Reading an antibody interface, swap by swap

The starting design is an antibody Fv modelled against a class I SAM-dependent methyltransferase from Chloroflexota, or possibly one domain of it. Every structure and binding change here is a computational prediction, and none has been measured.

Target: MVHALSEARRALRPGGRLIDLRPTMRNRRVELDLAGATLFLGEIDSSCTFSDHVAANASLDAALAAGDIRLEHKTAFAYVTDLDSLADLREFEAGFRRSVMPESIYEQIRLLTADETEDFLIRVRREIMIARYRRMPDTVLTESQ

Starting design: VH: QVQLQQSRAELARPGASVKMSCKASGYTGKSFFIQWVKQRPGQALEWIGYIISRPDFIKNNQKFKDKATLTADKSSSTAYMQLSSLTSDDSAVYYCARNRSYRDYWGQGTTLTVSS VL: DIVLTQSPAILSVTPGDSVSLSCRASQSVSFELHWYQQRSHESPRLLITYANERASGIPSRFSGNGSGTDFTLNINSVETEDFGMYFCQQNDSDSSTFGGGTKLEIK

Here is the predicted structure of the unmutated complex.
């Protein structure tokens, strides 16, 4: 991350923009819509990815402190994935690289839907951060000499 | 369409137990979901827990684990909450509610007064 | 437990004013923040879910924004039926909690 950010900054002209778009360090939340209720079932454990986020944040903080970039805008939004079945949730889990789906989520869905033929919806909610930065001119330090 | 009718006000002595009800009408689903909320006079709302009948699945606020017992009877579309070992702190209005995607339904509340 | 601090406790306004009510969480609740209205002697009513989504049948003068720890309920051009209590609720933890409320009253 630190190396990749250094390469991006070096490639930008003064006044250029850098967009940082990635999940936050919040675990994804799994919900069940059933019988007119939305039930929180648990979180997908993505804690193994958090060191990468810490490194990226530290690199951005250093660039901000050095005056190399300026933060123009930062916000968050929710990204929602709808799944219609346990089979779809298993297929969704199959795409994980470093995240862990707790077995208790599957157990709760099986229990809650075992005796019902009503439609249900599994929702996975993810917090996404987006930030926009501006590359700053390099002239200040040379003037001090 | 869905209406929640709660049982009448209760007056109880310290140390007693009371059981209040929440009957759903206009309910056509196979699962029966009701949550319970406490509100002391002039105070904020407190979440007690919820029950889903069939299968019987209960989640309680840990604060109320030993105070409130949630049950339901799906055949009569009625949820129950029993409050035990009553103290004056249990004097409050108790609401039942059912949330459906971007819509909620609330009972009218049951007032419990605990006095010596 | 996640503590929700609402401010101001009391907000006195004239019908037609536009107002903002604040809810601050003791730790991030992401978008798991909901707003309720409770008129005097009535049951609560859901206004805003997931921080910024209006509940069914709620007039467009109500809106919500924020995420994480800082949330705002906006009421554009307050009407006489809007006076009463407003509560925020978080559903991020295993036990849901509510804020202490803001009373919106006529000046």
């Amino acid at each position: 991350m630190v190396h990749a950010l250094s390469e991006a900054r070096r490639a930008l002209r003064p006044g250029g923009r850098l967009i940082d778009l990635r999940p936050t360090m919040r675990n994804r939340r799994v919900e069940l819509d059933l019988a007119g209720a939305t039930l929180f079932l648990g979180e997908i454990d993505s804690s193994c990815t958090f060191s990468d986020h810490v490194a990226a944040n530290a690199s951005l903080d250093a660039a901000l402190a050095a005056g190399d970039i300026r933060l123009e805008h930062k916000t968050a939004f929710a990204y929602v994935t709808d799944l219609d079945s346990l089979a779809d949730l298993r297929e969704f889990e199959a795409g994980f690289r470093r995240s862990v789906m707790p077995e208790s989520i599957y157990e709760q869905i099986r229990l809650l839907t075992a005796d019902e033929t009503e439609d249900f919806l599994i929702r996975v909610r993810r917090e996404i951060m987006i930030a926009r930065y501006r590359r700053m001119p390099d002239t200040v330090l040379t003037e001090s000499q | 369409q869905v209406q929640l009718q709660q049982s009448r006000a209760e007056l109880a002595r310290p140390g007693a137990s009371v059981k209040m009800s929440c009957k759903a009408s206009g309910y056509t689903g196979k699962s029966f979901f009701i949550q319970w909320v406490k509100q002391r006079p002039g105070q904020a709302l407190e979440w007690i827990g919820y029950i889903i009948s069939r299968p019987d699945f209960i989640k309680n606020n840990q604060k109320f684990k030993d105070k409130a017992t949630l049950t339901a009877d799906k055949s009569s579309s009625t949820a129950y909450m029993q409050l035990s070992s009553l103290t004056s702190d249990d004097s409050a209005v108790y609401y039942c509610a059912r949330n459906r995607s971007y819509r909620d339904y609330w009972g009218q509340g049951t007032t419990l007064t605990v006095s010596s | 437990d996640i503590v929700l601090t609402q401010s101001p406790a009391i907000l006195s306004v004239t019908p037609g004013d536009s107002v903002s009510l604040s809810c601050r969480a003791s730790q991030s609740v992401s978008f798991e923040l909901h707003w309720y209205q409770q008129r005097s002697h009535e049951s609560p009513r859901l206004l805003i879910t997931y921080a910024n989504e209006r509940a069914s049948g709620i007039p467009s003068r109500f809106s919500g924004n924020g995420s994480g720890t800082d949330f705002t309920l906006n009421i554009n051009s307050v009407e006489t039926e809007d006076f009463g209590m407003y509560f925020c609720q978080q559903n991020d933890s295993d036990s849901s909690t509510f804020g202490g409320g803001t009373k919106l009253e006529i000046k």

Heavy and light chain residues carry the prefixes H: and L:, numbered sequentially along each chain, and target residues have no prefix. The heavy chain rests on A37 and L39 in a strand and L111 and L112 in a helix, and reaches the loop at A35 and G36. The light chain lays L:F31 across A76, F77 and A78, beside a charged patch of R26, R29, E31, R125 and E127. Each round starts from the parent, the best design so far.

Round one is H:Y50T + L:F31S + L:E32Y, which on a quick pass seems to hurt predicted binding badly. In the parent, H:Y50 leans on L39, L:F31 covers its strand patch and L:E32 forms a salt bridge with R29. The swaps remove two rings and a charge, and the variant has no reliable pose to show which loss matters.

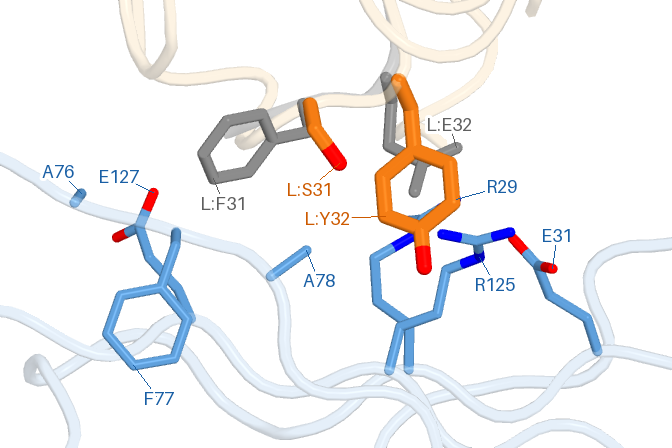
L:E32Y and L:F31S laid onto the parent's pose near R29 and A76 to A78, with old side chains gray, new ones orange and target residues blue. These views use one predicted model apiece and draw its polar contacts as dashes; some don't hold up in repeat predictions, and the text doesn't count them.

In round two, introducing H:G29R + H:K59D + H:R98K is expected to lower binding. H:G29 and H:K59 only graze E118 and F40, while H:R98 donates a hydrogen bond to the backbone of A35. Lysine keeps the charge but may not reproduce arginine's bonding geometry. With the pose uncertain, that is only a guess.

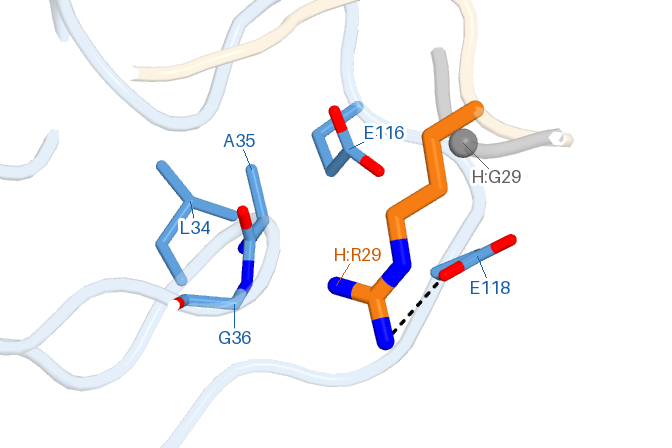
H:G29R near target residues A35, E116 and E118.

Round three, H:F33L + L:F31Q, is flagged for a large predicted affinity loss. H:F33 normally sits against A37 and L39, so each chain gives up a ring on a largely nonpolar surface. Leucine is smaller and glutamine is polar, and either could loosen the fit. No dependable pose emerges.

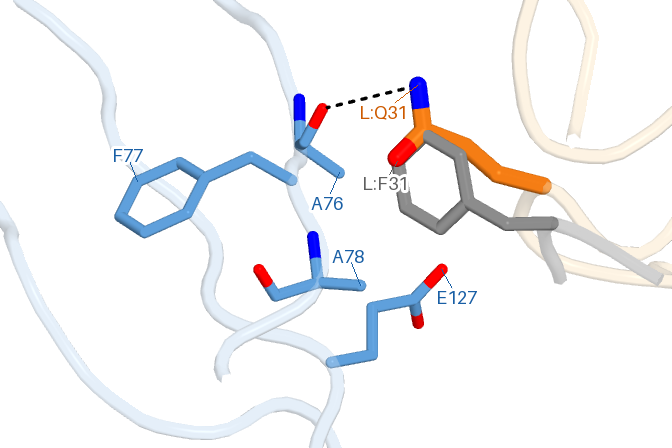
L:F31Q beside A76, F77, A78 and E127.

In round four, H:S31K + L:Y50K makes for a better predicted binder and becomes the parent. H:S31 had a hydrogen bond to E116. The longer lysine lies against L34 and E118, bonds to the backbone of L112 and forms a salt bridge with D115, a sensible match for an acidic loop. L:K50 turns the tyrosine's hydrogen bond with E31 into a salt bridge, though it sits near the like charges of R29 and R125. Elsewhere, L:E32 gains a bridge to R125 and H:K59 bonds to the backbone of F40. The two swaps share the credit.

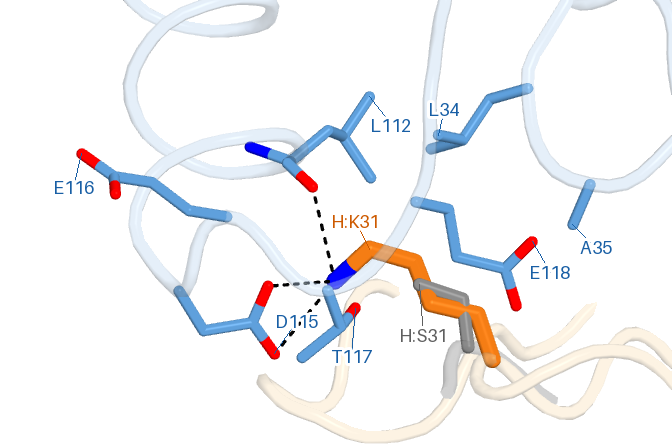
H:S31K among L34, L112, D115 and E118.

Round five tries H:G29S + H:K31S + L:E32Q, and the computed result is much weaker binding, with no trustworthy pose. H:G29 had little contact to lose. Serine cannot match the reach of H:K31 toward D115, and glutamine cannot keep the salt bridges from L:E32 to R29 and R125. Their separate costs are unknown.

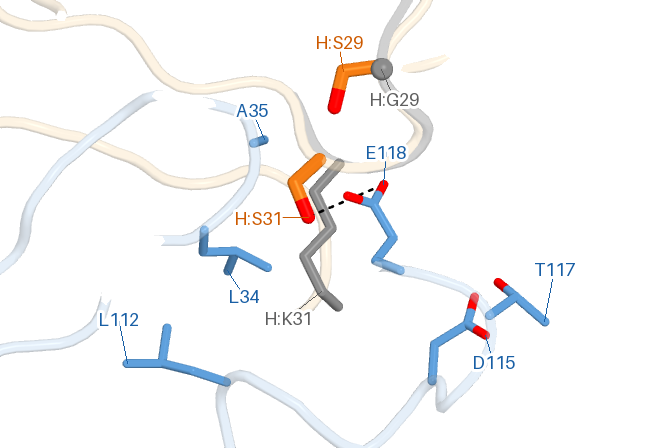
H:K31S and H:G29S near L34, D115 and E118.

Introducing H:Y27A + L:F31D in round six is predicted to lower binding sharply. H:Y27 only brushes A35, though it may support its own loop. Aspartate at L:31 replaces a broad ring with a negative charge near E127, a plausible mismatch that the unresolved pose cannot confirm.

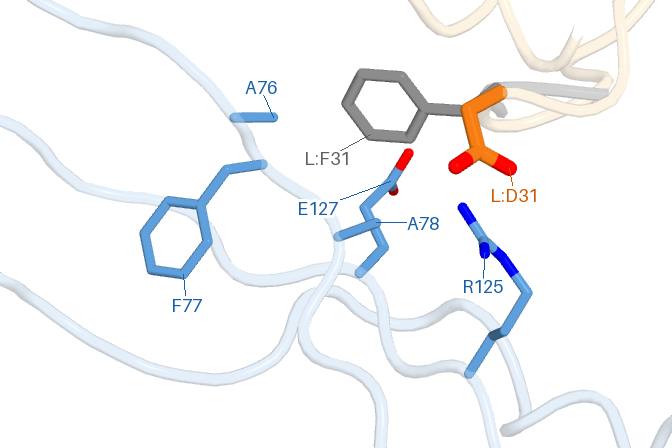
L:F31D laid onto the parent's pose by A76, F77, A78 and E127.

Round seven, H:F57I + H:R100P, is flagged for a predicted affinity gain and is carried forward. The ring at H:57 covered Q108, L111 and L112, whereas isoleucine meets only L112. Proline gives up the arginine's contact with G36 and just skims T38. H:R98 now packs against G36, but H:Y50 leaves L39 and H:K59 loses its bond to F40. These contacts do not explain the gain, though proline may stiffen CDR-H3 in a useful shape.

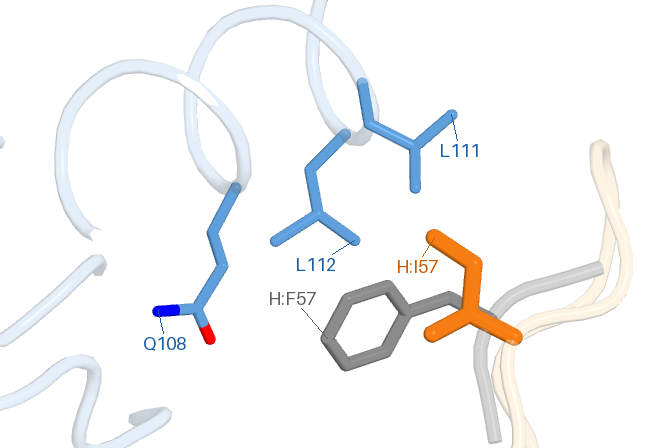
H:F57I facing Q108, L111 and L112.

In round eight, H:F33W + H:I52T + H:R98L makes for a worse binder in the model. Tryptophan adds L34 and T38 to the contacts at H:33, and H:Y50 returns to L39. However, threonine at H:52 trades L39 for L112, and leucine at H:98 loses both the A35 backbone bond and the G36 contact. Those losses may outweigh the wider ring.

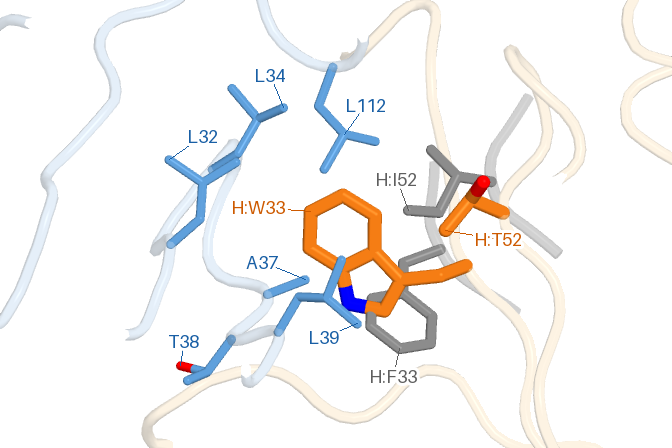
H:F33W and H:I52T around L34, A37, L39 and L112.

Round nine, H:Y27W + H:F33I + H:I57W, looks binding-neutral in the prediction, so the parent stays. Neither residue at H:27 holds a steady contact. Isoleucine at H:33 keeps A37 and L39, suggesting that a ring is not essential there. Tryptophan at H:57 spreads over Q108, L111 and L112, and H:Y50 regains L39, yet the extra coverage brings no net benefit.

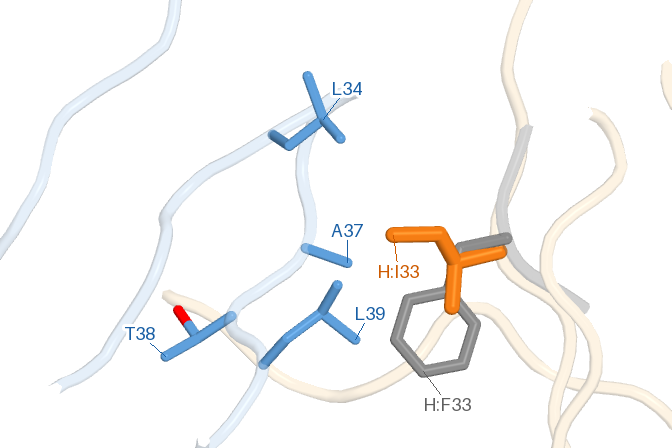
H:F33I next to A37 and L39.

Introducing L:S30Q + L:E32H in round ten is expected to cut binding substantially, and it leaves the pose in doubt. L:S30 makes a hydrogen bond to E127 that a longer glutamine might overshoot. Histidine at L:32 drops the salt bridges and puts a rigid ring where a flexible side chain lay against R29.

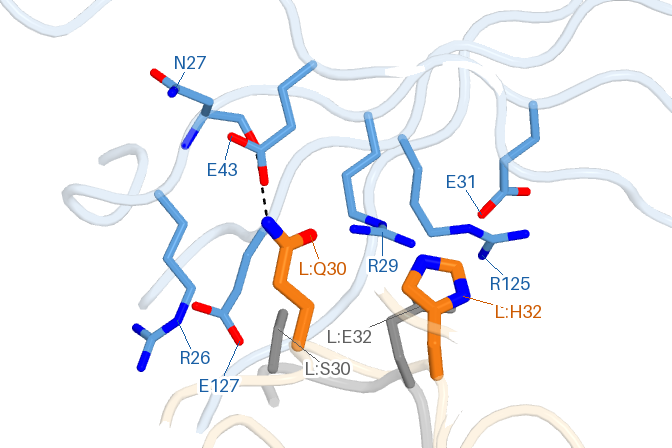
L:E32H and L:S30Q near R29, R125 and E127.

Round eleven, H:P55L + L:D92A, is flagged for a steep predicted loss. H:P55 rests on L111, and replacing it could alter the turn of CDR-H2. L:D92 bridges both R26 and R29, which alanine cannot do. Either change could explain the failure to find a convincing pose.

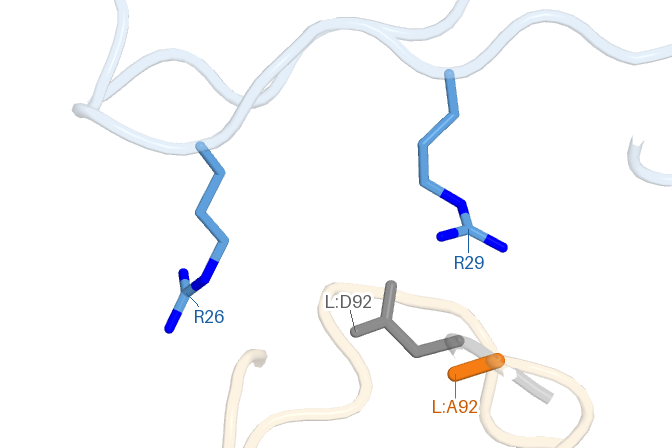
L:D92A opposite R26 and R29.

In round twelve, H:I52W + L:V29Y + L:K50P makes for a far worse predicted binder. Large rings replace H:I52, which sits on L39, and L:V29, which hardly meets R26. Proline removes the salt bridge from L:K50 to E31. Crowding or loop distortion is plausible, but there is no settled pose to inspect.

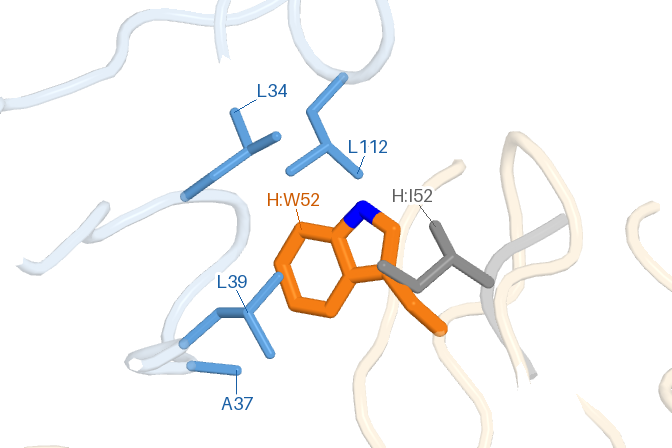
H:I52W near L34, A37, L39 and L112.

Round thirteen is H:I52L + H:I57E, which appears to hurt modelled binding. Leucine at H:52 only grazes L39 and L112, where isoleucine sat firmly on L39. Glutamate at H:57 leaves L112 and scarcely reaches Q108. Both nonpolar contacts fade, suggesting that side-chain shape matters at H:52 and that a charge suits the helix's leucines poorly.

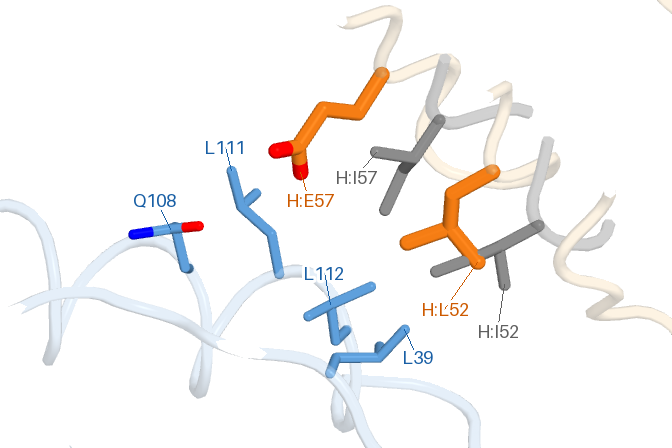
H:I52L and H:I57E near L39, Q108 and L112.

Introducing H:K31Q + L:F31T in round fourteen is predicted to weaken binding greatly, with no clear pose. Glutamine keeps much of the lysine's length but cannot form its salt bridge to D115. Threonine is probably too small to cover A76 to A78. Every replacement of L:F31 so far has fared badly, though always alongside other swaps.

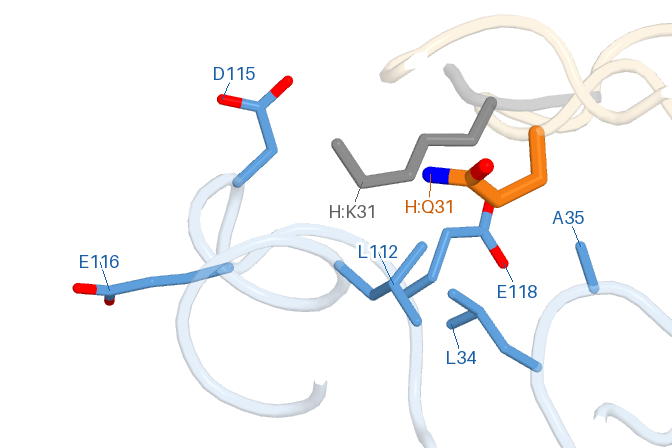
H:K31Q near L34, L112 and D115.

Round fifteen, H:I57V + L:E32D + L:K50R, is flagged for a major predicted affinity loss. Valine still meets L112 and adds L111, and arginine keeps the lysine's contacts with E31 and R125. The clearest change is at L:32, where the shorter aspartate loses both salt bridges and nearly all contact with R29. Keeping the charge is apparently no substitute for reach.

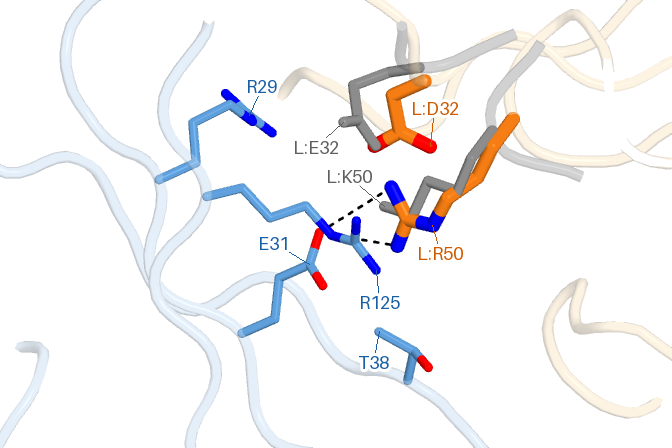
L:K50R and L:E32D among R29, E31 and R125.

In round sixteen, H:R103P + L:E32Q + L:K50Y makes for a better predicted binder and becomes the parent. Glutamine gives up the salt bridges but still lies against R29, and it removes a negative charge beside E31. The restored L:Y50 hydrogen-bonds to E31 and packs on it and R125, without lysine's like-charge conflict. L:E32Q was also in the failed fifth round, so its value may depend on its companions. H:103 has no steady contact before or after, but CDR-H3 gains ground: H:N99 meets A37, H:P100 meets L39 and H:S101 pairs backbone to backbone with T38. The new proline may help shape that loop.

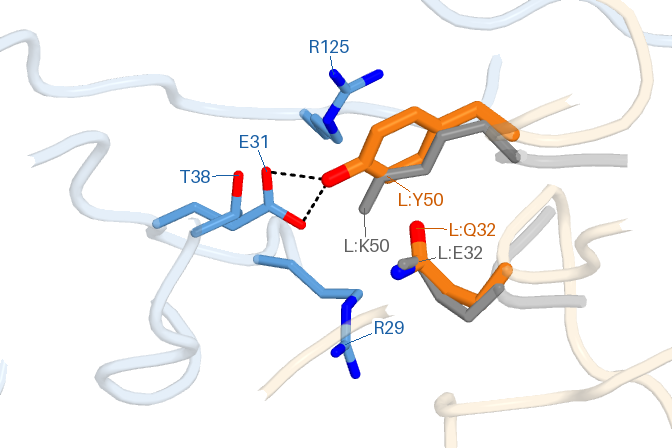
L:K50Y and L:E32Q among R29, E31 and R125.

That variant is the overall best, with a confidently modelled interface and far better predicted binding than the start. Its net changes are H:S31K + H:F57I + H:R100P + H:R103P + L:E32Q.

Final design: VH: QVQLQQSRAELARPGASVKMSCKASGYTGKKFFIQWVKQRPGQALEWIGYIISRPDIIKNNQKFKDKATLTADKSSSTAYMQLSSLTSDDSAVYYCARNPSYPDYWGQGTTLTVSS VL: DIVLTQSPAILSVTPGDSVSLSCRASQSVSFQLHWYQQRSHESPRLLITYANERASGIPSRFSGNGSGTDFTLNINSVETEDFGMYFCQQNDSDSSTFGGGTKLEIK

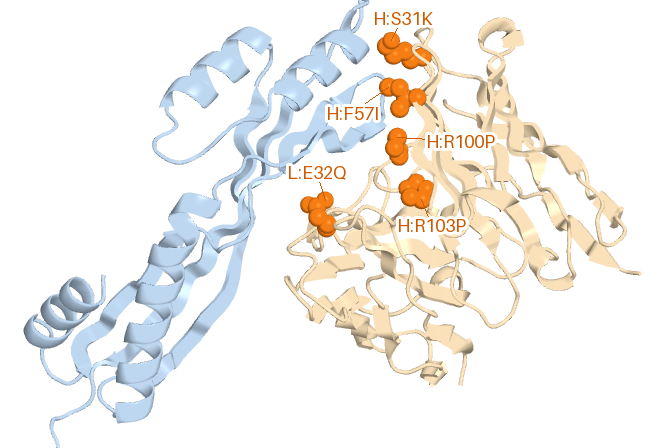
The final complex, with the target pale blue, the binder pale orange and side chains that differ from the start shown as orange spheres.

On the heavy chain, the predictions favor nonpolar side chains at H:33 and H:52 for the stretch from L34 to L39, with isoleucine preferred at H:52, and H:P55 on L111. They favor lysine at H:31, reaching L34 and the L112 backbone, and a positive charge near D115, finally supplied by H:R54. CDR-H3 does best with H:R98 bonding to the target's loop backbone, prolines at H:100 and H:103, and H:N99, H:S101 and H:Y102 hydrogen-bonding with T38.

On the light chain, they favor the L:F31 ring over A76 to A78, a small hydrogen-bonding L:S30 at E127, and an acidic L:D92 between R26 and R29. The mixed charges of R29, E31 and R125 are well served by neutral L:Q32 and L:Y50 together. The swaps to avoid are small or polar residues at L:31, short or ringed ones at L:32, a negative charge at H:57, and replacements for H:K31, H:I52 or H:R98. Since no swap was tested alone, each preference is an inference from combinations.